Biochemist: The target is a HesB-like domain-containing protein from Nitratidesulfovibrio: MIILEHDARGILEEYFSENPQSPIRIYVSPRGSKGPHLVLGPDEPTERDHVMQVEGYTFCISQRLAQQVGAVRIRARNAGFEVVSERPLSARTSDAS

The starting binder is a nanobody: QVQLVESGGGVVQPGRSLRLSCAASGFTFSDYNMGWYRQAPGKQRELVAYILSRSGIGRYADSVKGRFTISRDNSKNTMYLQMNSLKPEDTAVYYCARLNLFDILDTYWGQGTQVTVSS

Computed backbone of the complex, before any changes:
Amino acid sequence: MIILEHDARGILEEYFSENPQSPIRIYVSPRGSKGPHLVLGPDEPTERDHVMQVEGYTFCISQRLAQQVGAVRIRARNAGFEVVSERPLSARTSDAS
Amino acid sequence: QVQLVESGGGVVQPGRSLRLSCAASGFTFSDYNMGWYRQAPGKQRELVAYILSRSGIGRYADSVKGRFTISRDNSKNTMYLQMNSLKPEDTAVYYCARLNLFDILDTYWGQGTQVTVSS
């Protein structure tokens, strides 16, 4: 399940007013001093994605990643997107695959 | 490599104005949203304003709306913050930032410029 908070929806509207409409992927960025973290960006779905419509936008996330992190919440923070998950990427138990 | 250099800070009396500048290099300036943040002693760094890369539309924290104006000149790789009607509570180190809409951890910071508003 993907939750798009109101302030983040506003930022998406503004972005797509200046850029072509596109599906949005939630994925893991390898960059980060504190390890990997969730980000989003334009991308096309594949057959191995969960695809969702949220407030008129198409989101995709790989089935494996969705299973690992659970529900995903997209917020506005520091003039950009913060992506927060129900389960962390580095959960202490049995989420290694 | 990304470099951001702030200038224009100083000591001023309440009610006066200052204009901050941020000179940018090492990246394609016109591709990035830019922002001003500030940090007072003992407080967390807070967003003051940001400006969109393409439209040039500025967004502001409630505490500075109507008093501060953010702008950019893509031909000079420079962002500005016009600060009018300055108050003692505006006293802080002001930081220029290069923002990434899609990954907030990909943020670059300048070294800051001190703004002091006192009688």

Where do they meet?

Structural biologist: Structures and outcomes here are computed, not measured, with each effect reflecting how a prediction model rates the interface. Numbering is sequential along each chain, with no antibody scheme.

The binder's CDR2 faces the target's helical E14 and E18, plus loop residues N19 and A79. CDR3 covers target I11 and Y15, loop residue H37, and strand residues including V39 to P42 and G80 to E82. The binder's framework Y37 meets target N78.

Biochemist: In the first round, does L101E in CDR3 make the association less stable?

Structural biologist: No, it is predicted to become more stable, making this the current lead. Glutamate keeps the backbone hydrogen bond with target F81 but loses leucine's packing against I11, Y15 and F81, while binder I104 gains contact with F81. These contacts don't readily explain the improvement.

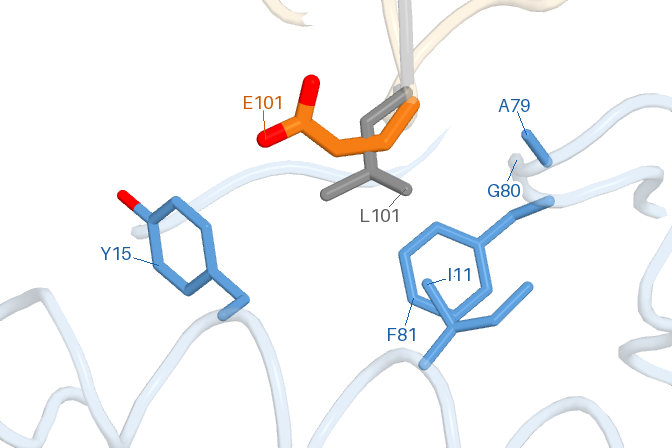
L101E, with the old side chain gray, the new one orange, and target residues including I11, Y15 and F81 blue. Here and below, any dashes link polar atoms that lie close in one sampled model; the description keeps to bonds found in a majority of the models.

Biochemist: Does D103T, also in CDR3, hurt or help binding?

Structural biologist: It hurts predicted binding badly. Aspartate hydrogen-bonds to target H37 and rests against H37 and V39. With the neutral, branched threonine, the binder cannot be placed reliably, so D103 stays.

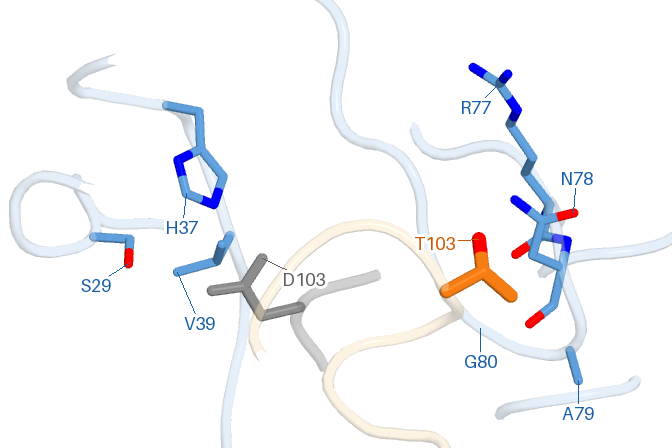
D103T laid onto the earlier pose, near target S29, H37 and V39.

Biochemist: Does R54Y in CDR2 damage binding?

Structural biologist: It does; modelled binding suffers greatly. Arginine lies against target E18, whereas the tyrosine variant has no dependable pose. A rigid ring may suit this acidic spot less than a flexible, positive chain.

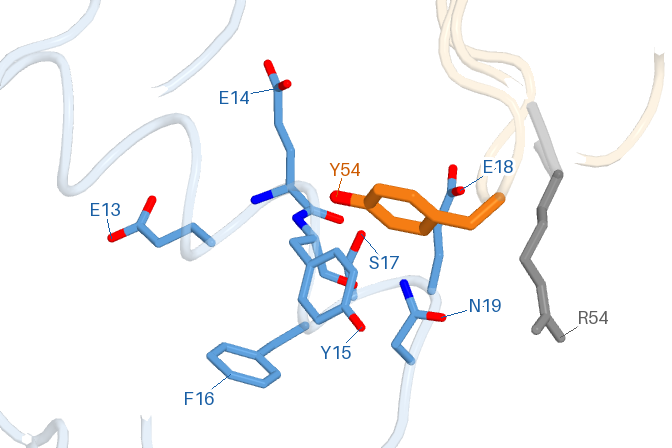
R54Y laid onto the earlier pose, near target E14, E18 and N19.

Biochemist: Does D103S destabilize the association?

Structural biologist: Yes, the predicted complex is far less stable. No clear arrangement replaces aspartate's contacts with target H37 and V39. Serine is unbranched, so being small and polar seems insufficient here.

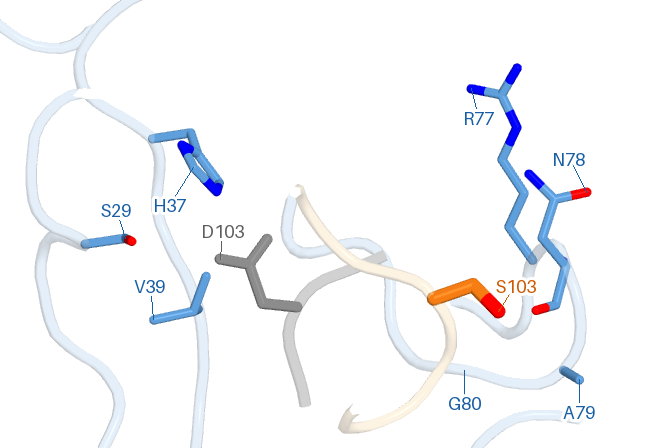
D103S overlaid on the earlier pose, beside target H37 and V39.

Biochemist: Is D103F a help or a hindrance?

Structural biologist: A large hindrance, in the prediction. Phenylalanine offers packing surface but cannot reproduce aspartate's hydrogen bond to target H37, and the binder's placement becomes uncertain.

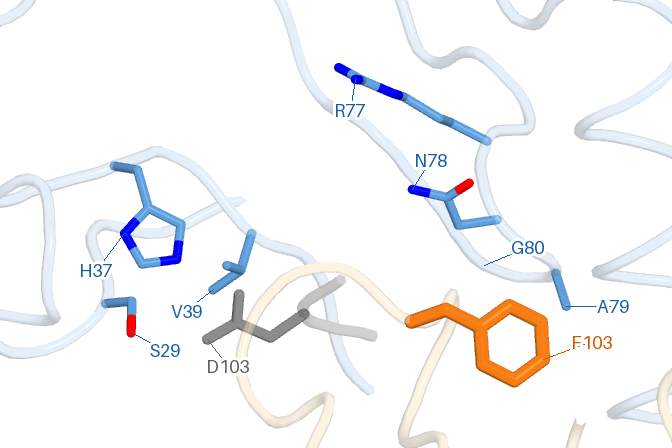
D103F overlaid on the earlier pose, with target S29, H37 and V39.

Biochemist: Does R54K harm binding?

Structural biologist: It doesn't; predicted binding improves, and K54 joins E101 in the current lead. Lysine keeps arginine's contact with target E18 and hydrogen-bonds to N19, while binder I104 loses contact with target F81. The slimmer side chain may simply be easier to accommodate.

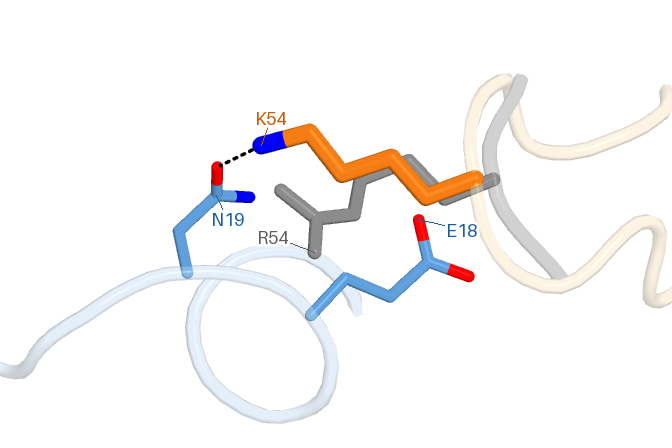
R54K beside target E18 and N19.

Biochemist: Does D103R make the complex less stable?

Structural biologist: Yes, far less stable by prediction, with no trustworthy pose. A long, positive side chain probably fits poorly where the short, negative aspartate meets target H37 and V39.

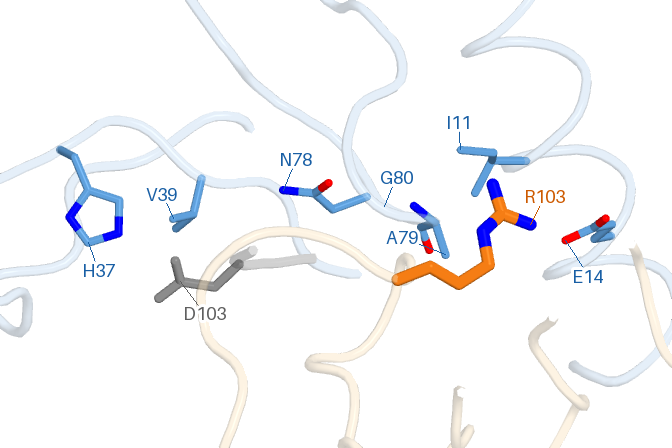
D103R laid onto the earlier pose, near target H37, V39 and N78.

Biochemist: Does L105E in CDR3 hurt or help?

Structural biologist: Neither, as modelled, so L105 stays. Glutamate touches target H37 as leucine does and adds a hydrogen bond to S33. That bond may only repay the cost of drawing a charged group away from water.

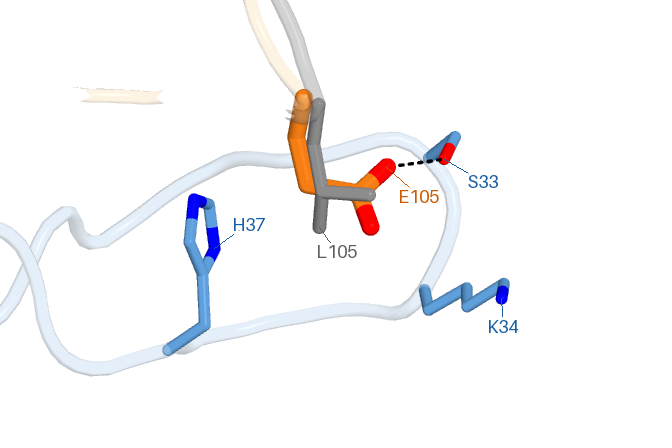
L105E with target S33, K34 and H37.

Biochemist: Does the neighboring mutation I104L damage binding?

Structural biologist: It does; predicted binding suffers severely. Isoleucine nestles against the target's strand residues R77, G80 and E82, while the leucine variant cannot be positioned with confidence. The two are isomers, which suggests that where the side chain branches matters.

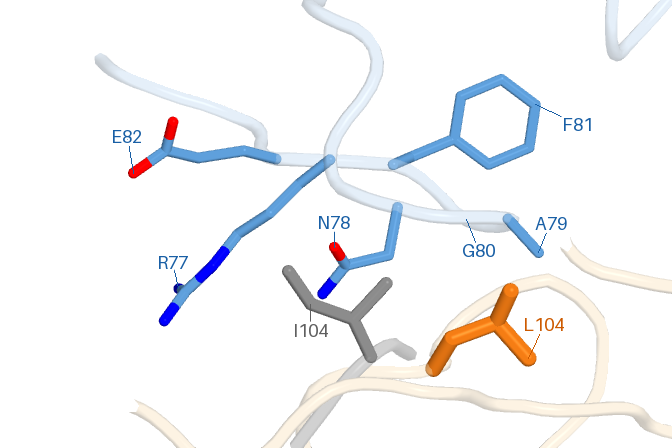
I104L with target R77, G80, F81 and E82.

Biochemist: Does L105S loosen the association?

Structural biologist: No, computed stability is about the same, and the current lead stands. Serine trades leucine's packing against target H37 for a hydrogen bond to it, so a hydrophobic side chain seems optional here.

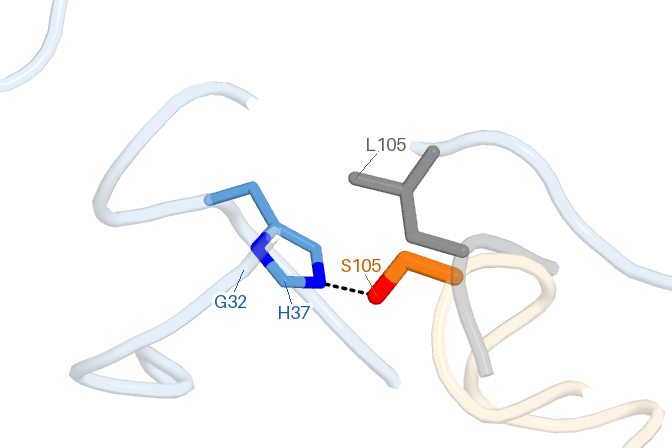
L105S near target G32 and H37.

Biochemist: Does E101R help or hurt?

Structural biologist: It helps predicted binding, and the current lead now carries R101 with K54. Glutamate offers only the backbone hydrogen bond with target F81. Arginine keeps that, lies against I11, Y15 and F81, and forms a salt bridge with E14. Its long stem and positive tip plausibly suit a hydrophobic patch bordered by an acid.

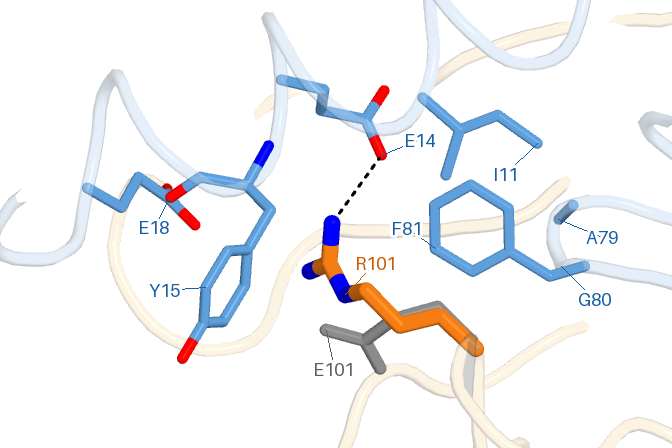
E101R among target I11, E14, Y15 and F81.

Biochemist: Is L52R in CDR2 damaging?

Structural biologist: It is; modelled binding suffers, so L52 stays. Leucine's packing against target E14 and E18 gives way to salt bridges with both, but binder F102 loses a backbone hydrogen bond with target L40. The new charge pairs may come at the expense of how CDR3 sits.

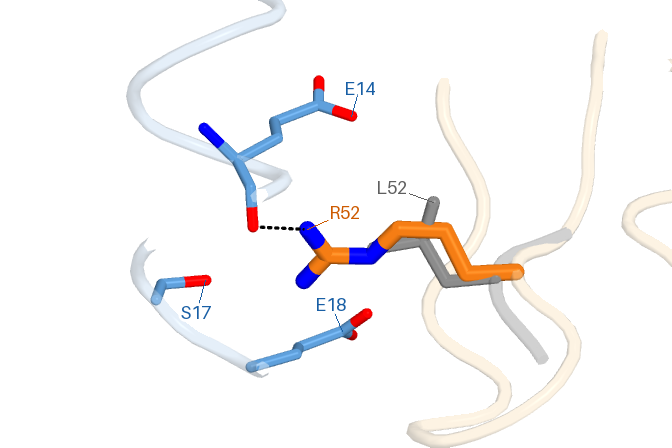
L52R beside target E14, S17 and E18.

Biochemist: With R101 in place, does L105E make the association less stable?

Structural biologist: No, predicted stability is again about the same, and leucine is kept. Glutamate preserves the contact with target H37 and adds the hydrogen bond to S33, with no clear benefit in either background.

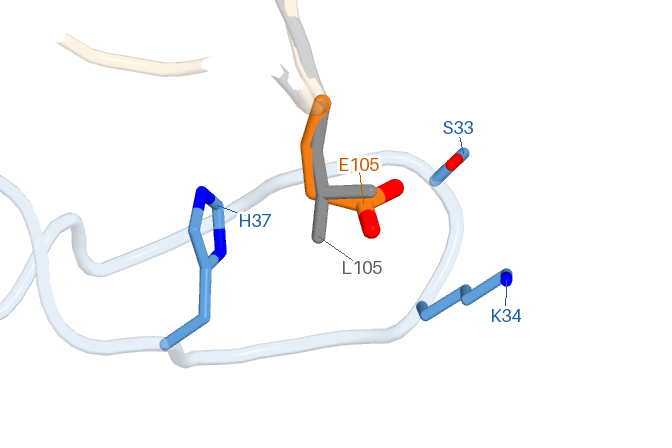
L105E near target S33, K34 and H37.

Biochemist: Does R101M hurt or help?

Structural biologist: It hurts computed binding, so R101 remains. Methionine retains the packing against target Y15 and F81 and the backbone bond, but loses the I11 contact and the E14 salt bridge. Arginine's combination of reach and charge seems valuable, though charge alone cannot explain why glutamate outranks leucine here.

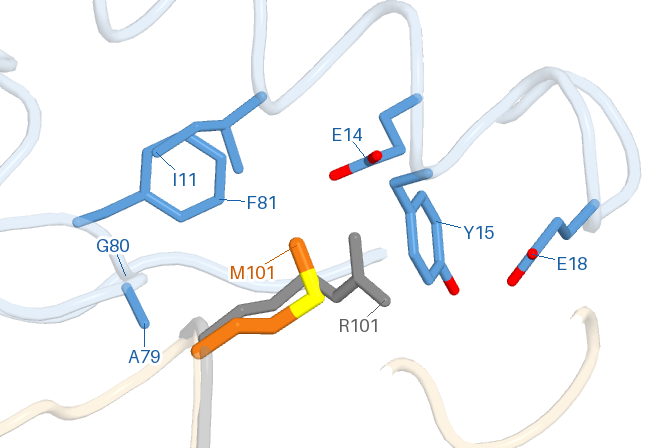
R101M among target I11, E14, Y15 and F81.

Biochemist: Does D103E impair binding?

Structural biologist: It does; predicted binding suffers, though less drastically than with the other replacements for D103. Glutamate still touches target H37 and V39, but hydrogen-bonds to S29 instead of H37, and binder F102 loses its backbone bond with target L40. The negative charge apparently preserves the pose, while the extra methylene disturbs the fit.

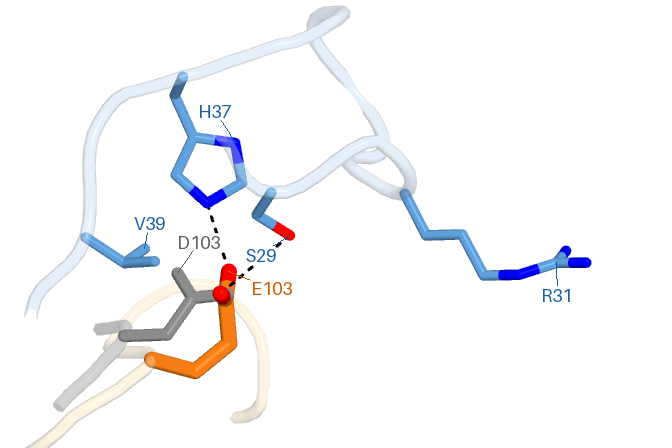
D103E with target S29, R31, H37 and V39.

Biochemist: Does K54G destabilize the complex?

Structural biologist: No, modelled stability is about the same, and K54 stays. Lysine lies against target E18 and hydrogen-bonds to its backbone and to N19, whereas glycine only grazes E18. Those bonds therefore seem dispensable, or glycine's backbone freedom compensates.

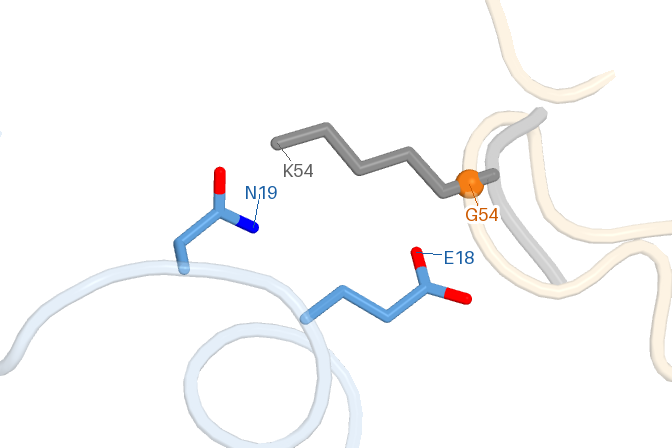
K54G beside target E18 and N19.

Biochemist: Does Y50V in CDR2 help or hurt?

Structural biologist: It hurts predicted binding greatly. Tyrosine hydrogen-bonds to target E14 and touches E14 and A79; valine reaches only A79. The binder also loses R101's salt bridge to target E14 and the backbone bonds from S55 to target E18 and from F102 to target L40. Tyrosine may thus help seat both loops.

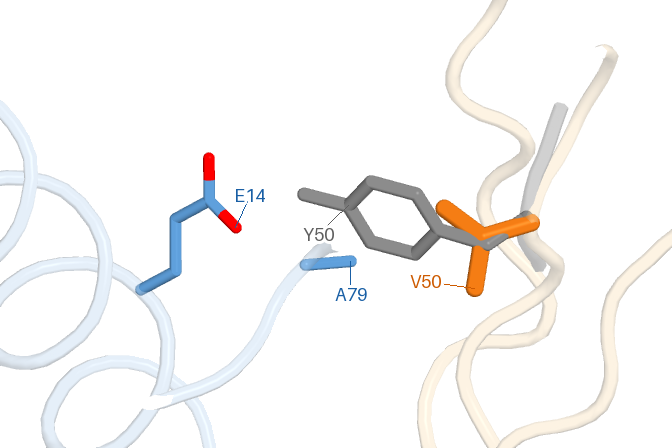
Y50V with target E14 and A79.

Biochemist: Does K54L damage binding?

Structural biologist: It does; expected binding falls sharply. Leucine's side chain cannot hydrogen-bond as lysine does near target E18 and N19, and no reliable pose emerges. Since glycine is tolerated and tyrosine is not, hydrophobic bulk is a likelier cause than missing bonds.

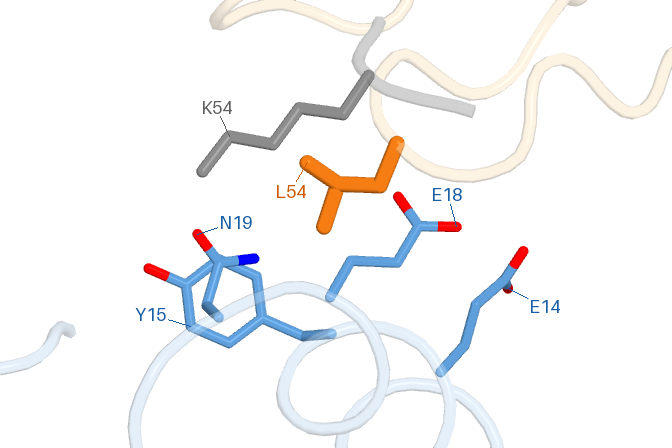
K54L laid onto the earlier pose, near target Y15, E18 and N19.

Biochemist: Which design ranks best overall?

Structural biologist: The one that differs from the start by R54K and L101R: QVQLVESGGGVVQPGRSLRLSCAASGFTFSDYNMGWYRQAPGKQRELVAYILSKSGIGRYADSVKGRFTISRDNSKNTMYLQMNSLKPEDTAVYYCARLNRFDILDTYWGQGTQVTVSS

Its predicted binding is far better than the starting design's, with moderate confidence in the interface.

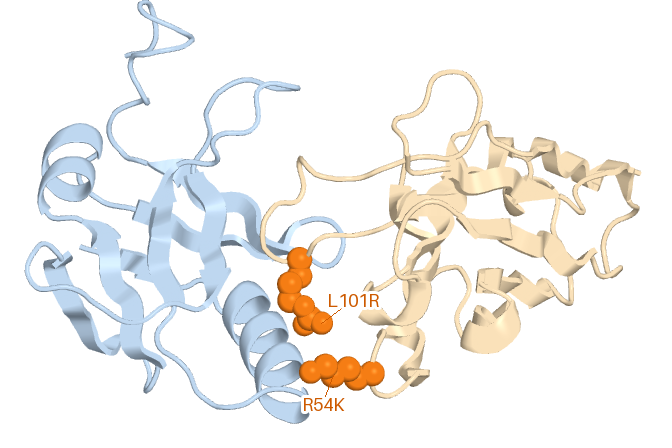
The final complex, with the target pale blue, the binder pale orange, and the changed side chains K54 and R101 as orange spheres.

Biochemist: So what does this target want from a binder?

Structural biologist: The predictions favor a closely fitted CDR3: arginine at 101 to span the target's hydrophobic patch and reach E14, a short acid at 103 against target H37, and isoleucine at 104 against the strand residues. Binder F102 packs broadly, though no mutation tests it. In CDR2, they favor tyrosine at 50, leucine at 52, and lysine or glycine at 54. Binder position 105 accepts leucine, glutamate or serine.

They disfavor replacing D103, shifting the branch at 104, shrinking Y50 to valine, and putting bulky hydrophobic residues at 54. Even beside the target's acidic helix, they favor positive charge only where it fits: arginine improves predicted binding at 101 but weakens it at 52.